The target is a DUF1934 domain-containing protein from Cetobacterium.

Target sequence: MIKLKIDSIDKFGERTIEEVEAIKIEEHNSIIYRYSNEYGKTMMRISEKLIEIIRTGEIESSQIIIEGETTDFIYKTPYIHATFQLYTKKVEYKEKELTIYYSIYDNNVEINKLKIRVRELSNEIIN

Starting nanobody, numbered sequentially along the chain: EVQLVESGGGLVQAGGSLRLSCVASGITLGDNPNAWYRQPPGNERDWVATILFRRTSYADSVKGRFTVSRDNAKNTLYLQMNSLEPEDTATYYCWDSGGLIWGQGTLVTVSS

The two are predicted to dock like this:
């Protein structure tokens, strides 16, 4: 288990900071983080050209992130099922920090823009 | 830290209108689905409305009378309630899916 810090800010200036305990799985060309809370599980797969963020549980979502491309953002709740579009302006992965700049669109209208930073915290390793 | 605070409840005559507000701090409402629930006296909490960005969904009992909206600049969720009926009497709760957090509730009483 490792600790991740997820720090995001949107175009309205609202900032969200989360710290989660995650299972890290290293593959030849990708890193996978798996973490959960009381209501669901998140899988984040980071590879050279692709980042997938999949949330399962009572609220389900799927984000596919490819730098310079528009991709689907699928969101499912008990009451709303929707597909939005993500345009990813930039993806940087340096010094174990992932930074993502993307915009969310609904029928060609930009509804939000986010800067997201994901970082492993350098706290001690426990057994 | 993370907090949702509802306001705007009160006593109103049947046929009247109220607007509820839910101000969030410590989290951003616009990134995840937000919802209104209500708990009638002596009953369980019932779903009223959900908003995700520009998409909305309503319980059948309130369709056409209630409108959920969000002001992202103010980080505030609203519920406009029109044509109120005595059966709308309940404590109304704001809920944020991203923080898995409830507000404290605001009481709405609709008299005939």
């Amino acid at each position: 288990m490792i600790k991740l810090k997820i720090d995001s800010i949107d175009k309205f200036g609202e900032r969200t900071i989360e710290e989660v305990e995650a299972i890290k799985i290293e593959e030849h060309n990708s890193i996978i983080y798996r973490y959960s809370n009381e209501y669901g599980k998140t899988m984040m797969r980071i590879s050279e050209k692709l980042i997938e963020i999949i949330r399962t549980g009572e609220i389900e979502s799927s984000q596919i992130i490819i730098e310079g491309e528009t991709t689907d953002f699928i969101y499912k709740t008990p009451y709303i099922h929707a597909t939005f579009q993500l345009y990813t302006k930039k993806v940087e992965y340096k010094e174990k920090e992932l930074t993502i700049y993307y915009s969310i669109y609904d029928n060609n209208v930009e509804i939000n823009k986010l800067k997201i930073r994901v970082r492993e915290l350098s706290n001690e390793i426990i057994n | 830290e993370v907090q949702l605070v509802e306001s705007g409840g009160g006593l109103v005559q049947a046929g009247g209108s109220l607007r509820l507000s839910c101000v969030a701090s410590g989290i951003t409402l616009g990134d995840n689905p937000n919802a209104w629930y209500r708990q009638p006296p002596g009953n369980e909490r019932d779903w009223v409305a959900t908003i995700l960005f520009r998409r909305t969904s309503y319980a059948d009992s309130v369709k056409g009378r209630f409108t959920v909206s969000r002001d992202n600049a103010k980080n505030t969720l609203y519920l406009q309630m029109n044509s109120l009926e005595p059966e709308d009497t309940a404590t109304y709760y704001c809920w944020d899916s991203g923080g898995l957090i409830w507000g404290q509730g605001t009481l709405v009483t609709v008299s005939s």

All structures and binding outcomes here are predictions from modeling, not measurements.

The first variant, F53→G in the nanobody's CDR2, scored far below the starting design. The phenylalanine had rested against the target's F73, F84, I104 and I111, and without it no reliable binding pose emerged. Glycine leaves such a hydrophobic patch uncovered and also loosens the backbone, either of which could have mattered.

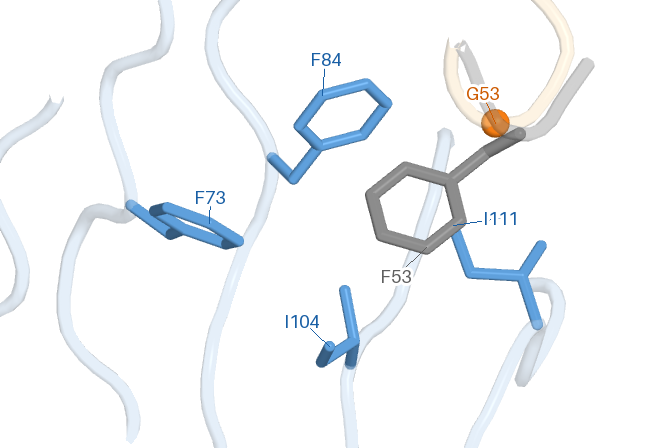
F53→G laid onto the earlier pose, with the old side chain gray, the new residue orange and target F73, F84, I104 and I111 blue. Throughout, dashed lines are the polar contacts of just the one model drawn; the text goes by what most predictions agree on, which may be fewer bonds.

I27→H in CDR1 scored above the starting design and became the incumbent. Both side chains only grazed the target's E14 and T16. Elsewhere, binder N32 lost a hydrogen bond to target Y75, and binder F53 lost contact with target F73. A polar residue may suit this polar edge better than isoleucine, but the contacts did not explain the gain.

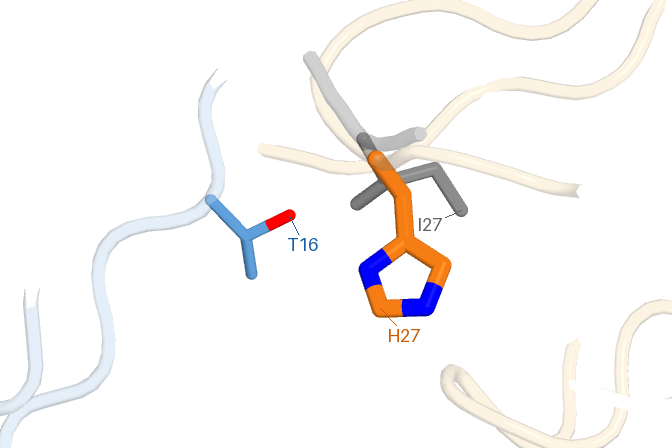
I27→H beside target T16.

Pairing F53→V with R55→Y in CDR2 gave a variant that scored far below the incumbent. It had no dependable pose. Valine offered less surface to the target's Y75, F84, I104 and I111, while tyrosine could not reproduce the arginine's salt bridge to target D106. That arginine had also lain along target I80, A82 and F84. Either substitution could have been responsible.

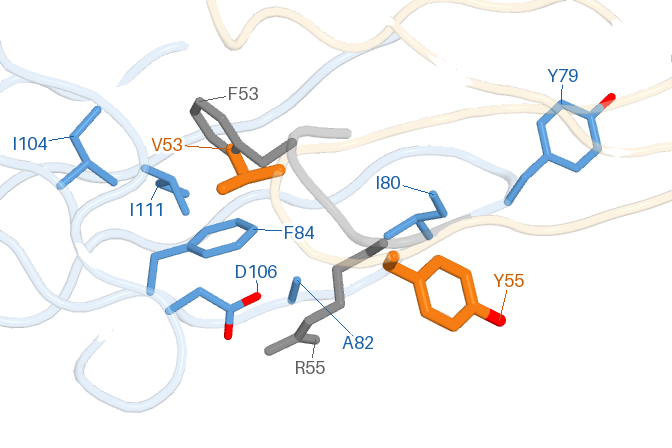
R55→Y and F53→V on the earlier pose, with target Y79, I80, A82, F84, I104, D106 and I111.

S97→D in CDR3 scored about level with the incumbent and was not kept. Aspartate sat against the target's I59 as serine had, and binder F53 regained contact with target F73. The added charge found no partner and seemed to be merely tolerated.

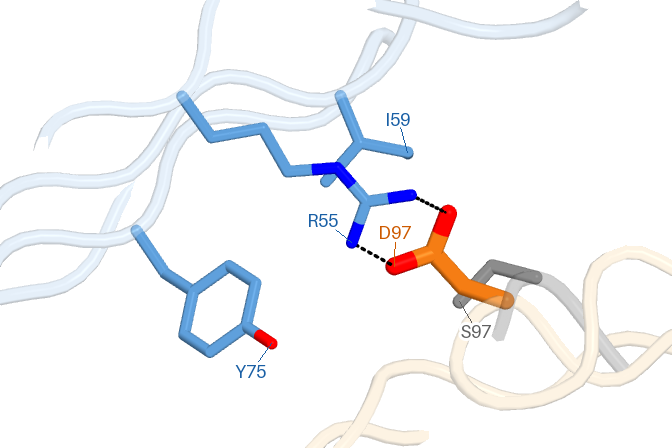
S97→D with the target's R55, I59 and Y75.

With D31→G and P33→Y together in CDR1, the variant scored above the incumbent and replaced it. The aspartate had hydrogen-bonded to target N112 and, through its backbone, to target Y75, but it also sat near the negatively charged target D10. Glycine gave up those bonds along with the likely repulsion. Tyrosine kept proline's packing on target I59 and T77, lost that on Y75, and added a hydrogen bond to T77.

Nearby, binder T28 traded packing on target E14 for a backbone hydrogen bond to it and contact with F12, while binder F53 drew away from target Y75 and I104. Charge relief and the larger ring were both plausible contributors, and neither was tested alone.

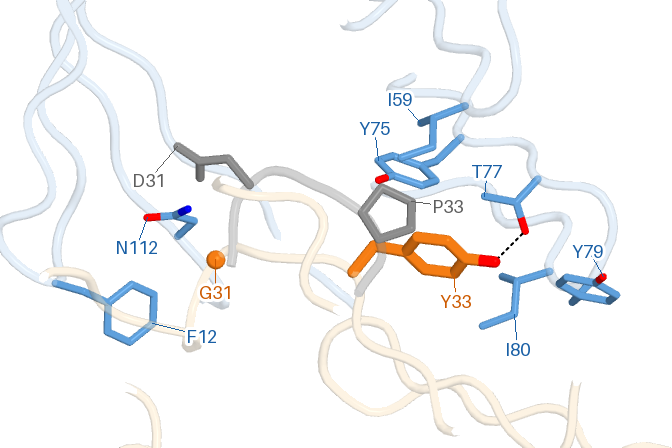
P33→Y and D31→G among target F12, I59, Y75, T77, Y79, I80 and N112.

G30→L in CDR1 scored below the incumbent. Glycine had brushed the target's F12, and leucine only brushed E14. Binder T28 lost both its packing on target F12 and its backbone bond to E14, suggesting that the extra bulk disturbed the loop while adding little contact of its own.

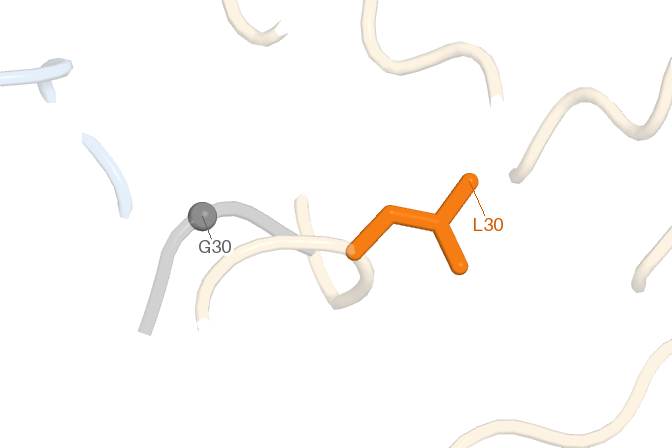
G30→L, with the old binder laid onto the new pose and no target residue close enough to draw.

The combination of L52→Y in CDR2 and L100→V in CDR3 scored far below the incumbent. No convincing pose was found. Binder L52 had nestled among the target's Y75, I80 and F84, where tyrosine may have been too large. Binder L100 had lain against target E38 and Y39, which valine may have been too short to reach. The two effects could not be separated.

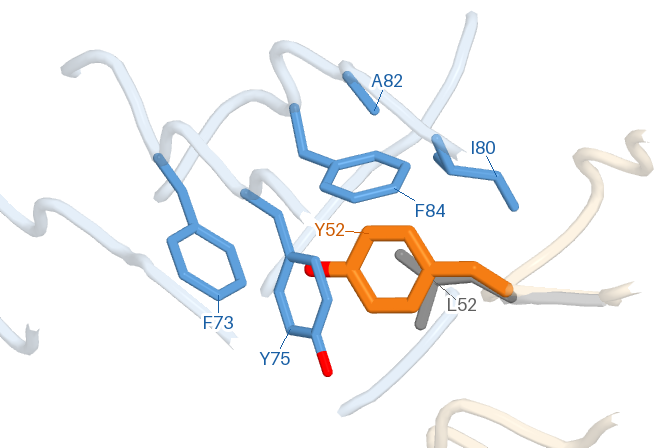
L52→Y on the earlier pose, with target F73, Y75, I80, A82 and F84.

S97→T in CDR3 scored far below the incumbent. Serine had by now made only glancing contact with the target's Y39 and I59. Threonine formed a hydrogen bond to Y39 through its own backbone, while binder Y33 lost its bond to target T77. Branching next to the backbone may have strained the loop, but these modest contact changes did not account for so large a drop.

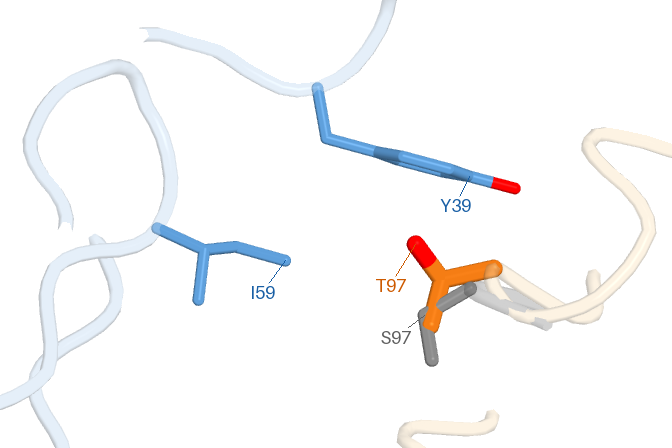
S97→T near target Y39 and I59.

G99→H, also in CDR3, scored far above the incumbent and took its place. Where glycine had scarcely reached the target's Y39, histidine hydrogen-bonded to target E14, a natural pairing of a donor with an acidic residue. In CDR2, binder R55 gained packing on target I80 and A82, and binder S57 on I80, although binder Y33 lost its bond to target T77. The new polar anchor and closer CDR2 packing probably both helped.

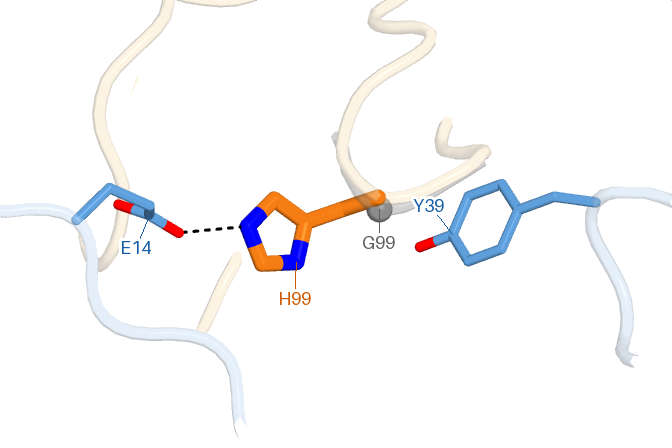
G99→H with target E14 and Y39.

I51→Q in CDR2 left the variant scoring far below the incumbent. Isoleucine had only skimmed the target's I80, and glutamine made no consistent contact. Binder R55 lost packing on target I80 and binder S57 on Y79, though binder Y33 recovered its bond to T77. This position usually faces a nanobody's core, so a polar side chain may have undermined the loop's support.

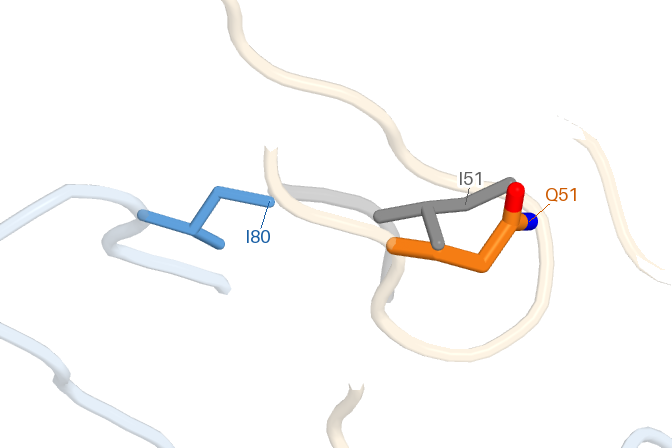
I51→Q near target I80.

A variant carrying T28→Q and G30→M in CDR1 scored far below the incumbent. Both new side chains lay against the target's F12, but the threonine's two hydrogen bonds to target E14, one from its backbone, disappeared. Added packing apparently could not replace those bonds. As with leucine at binder position 30, a larger residue there coincided with losing the E14 backbone bond, though either substitution could have caused it here.

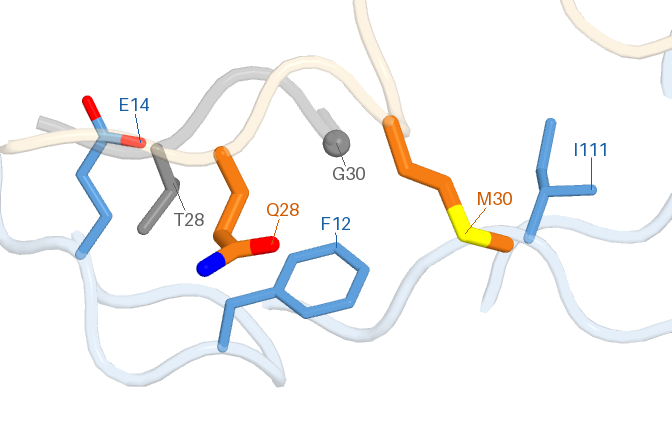
T28→Q and G30→M beside target F12, E14 and I111.

I51→V plus F53→I in CDR2 scored far below the incumbent. Both substitutions preserved hydrophobic character, yet the variant had no well-defined pose. Binder I51 had been marginal to target I80, and binder F53 at this stage packed only on target I111. Side-chain size or shape therefore seemed to matter at one or both positions.

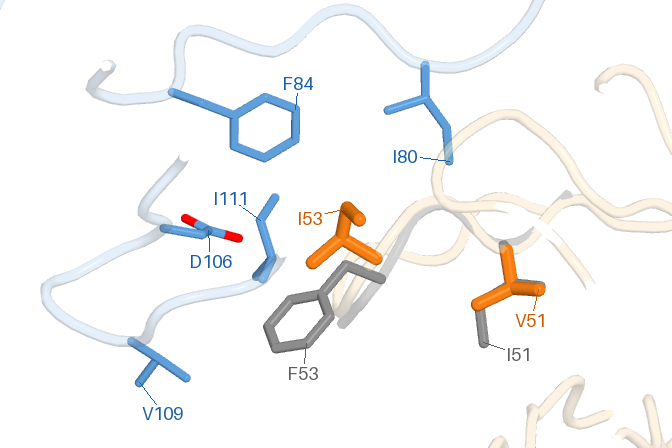
F53→I and I51→V on the earlier pose, with target I80, F84, D106, V109 and I111.

On its own, L52→S in CDR2 scored far below the incumbent. Leucine had filled the space between the target's Y75, I80 and F84, and with serine no credible pose remained. A small polar side chain would leave those hydrophobic surfaces poorly covered, which pointed to this leucine as a central anchor.

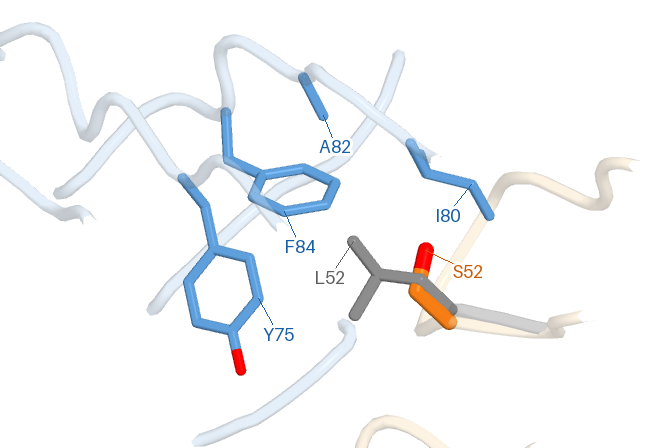
L52→S on the earlier pose, with target Y75, I80, A82 and F84.

Y33→T in CDR1, made with F53→T in CDR2, scored far below the incumbent. The two rings had covered the target's I59 and T77, and its I111, respectively. With short threonines in their place, the pose became uncertain. Lost packing was a likely reason, but the share of each site was unknown.

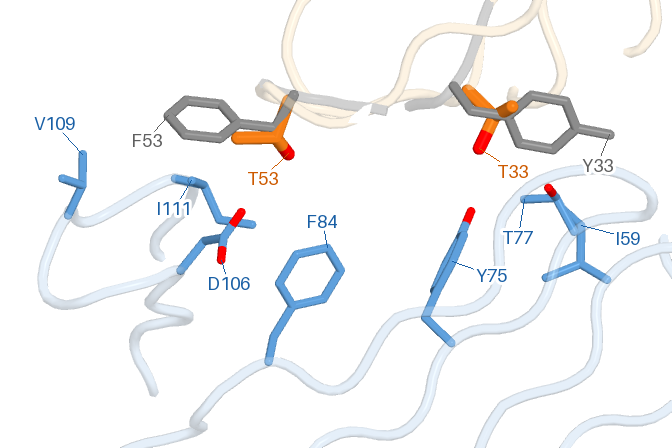
Y33→T and F53→T on the earlier pose, with target I59, Y75, T77, F84, D106, V109 and I111.

F53→N alone also scored far below the incumbent. The CDR2 phenylalanine's contact with target I111 had looked modest, yet a polar amide there left no trustworthy pose. Together with the glycine result, this suggested that the ring did more than its one remaining partner implied, perhaps by also shaping the loop.

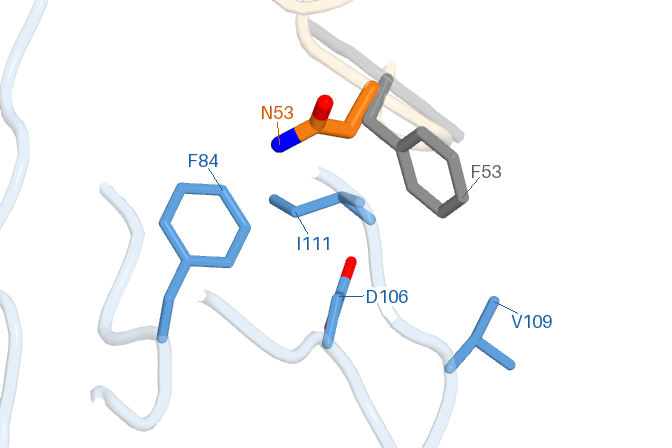
F53→N on the earlier pose, with target F84, D106, V109 and I111.

With S57→L in CDR2, the variant scored far below the incumbent. Serine had hydrogen-bonded to the backbone of the target's Y79 while fitting against Y79 and I80. Leucine cannot make that side-chain bond and needs more room, which may be why the variant never settled into a clear pose despite these hydrophobic neighbors.

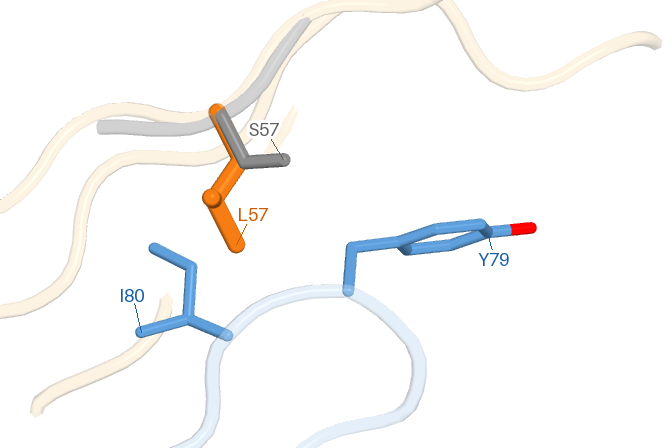
S57→L on the earlier pose, beside target Y79 and I80.

The CDR1 pair H27→I and Y33→L scored far below the incumbent. Position 27 remained at the fringe of the target's E14. Leucine packed on target Y75 and T77 where tyrosine had covered I59 and T77, and binder R55 lost contact with target I80. Giving up I59 may have hurt, but the pair also reversed the earlier favorable histidine substitution, so leucine could not be singled out.

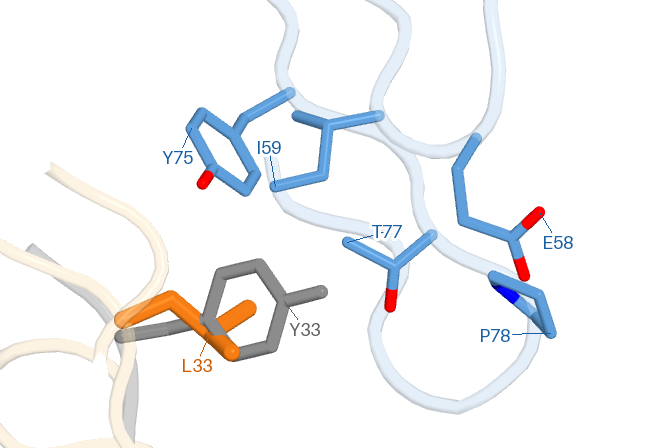
Y33→L with target E58, I59, Y75, T77 and P78.

S97→R in CDR3 scored below the incumbent. Arginine packed on the target's Y39 and I59, which serine had only grazed, and hydrogen-bonded to the Y39 backbone. Crowding or the cost of burying a positive charge could have offset this, but the contacts alone did not explain the decline. As with threonine, a new bond to Y39 brought no predicted benefit.

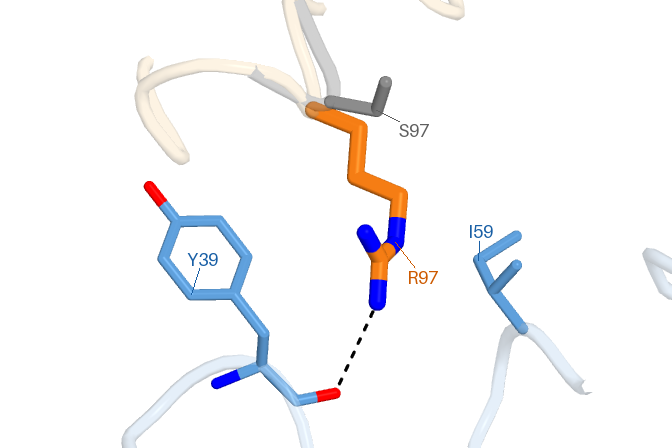
S97→R against target Y39 and I59.

The best design overall carried I27→H, D31→G, P33→Y and G99→H. It scored far above the starting nanobody and had a confidently predicted interface.

Final sequence: EVQLVESGGGLVQAGGSLRLSCVASGHTLGGNYNAWYRQPPGNERDWVATILFRRTSYADSVKGRFTVSRDNAKNTLYLQMNSLEPEDTATYYCWDSGHLIWGQGTLVTVSS

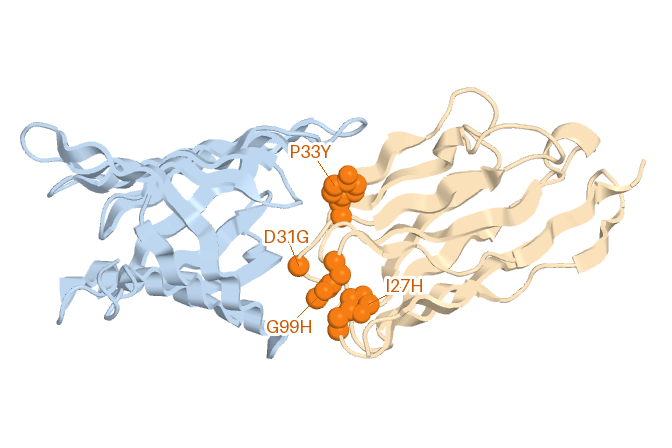
The final complex, with the target pale blue, the binder pale orange and the side chains that differ from the start as orange spheres.

For this target, the predictions favored a closely fitted CDR2 on the hydrophobic surface formed by target Y75, I80, F84 and I111. That meant leucine at binder position 52 and phenylalanine at 53, with isoleucine at 51 as likely support. A small serine at 57 bonded to the target's Y79 backbone. Binder R55 packed on that surface and formed a salt bridge with target D106, though it was never changed alone. Binder R54 on the target's D106 backbone, W47 on Y79, T50 on I80 and N72 on F12 were also present but untested.

Around that center, the predictions favored hydrogen bonds to target E14 from binder T28 and especially H99. They also favored histidine at binder position 27, and glycine at 31 paired with a tyrosine at 33 covering target I59 and T77. In CDR3, binder L100 lay on target E38 and Y39, and the G98 backbone bonded to Y39. The changes to avoid, by these predictions, were small or polar replacements for the CDR2 hydrophobic residues, bulk at binder positions 30 and 57, and threonine or arginine at 97. An acidic residue near target D10 was a possible liability, and extra contacts alone were no guarantee of better predicted binding.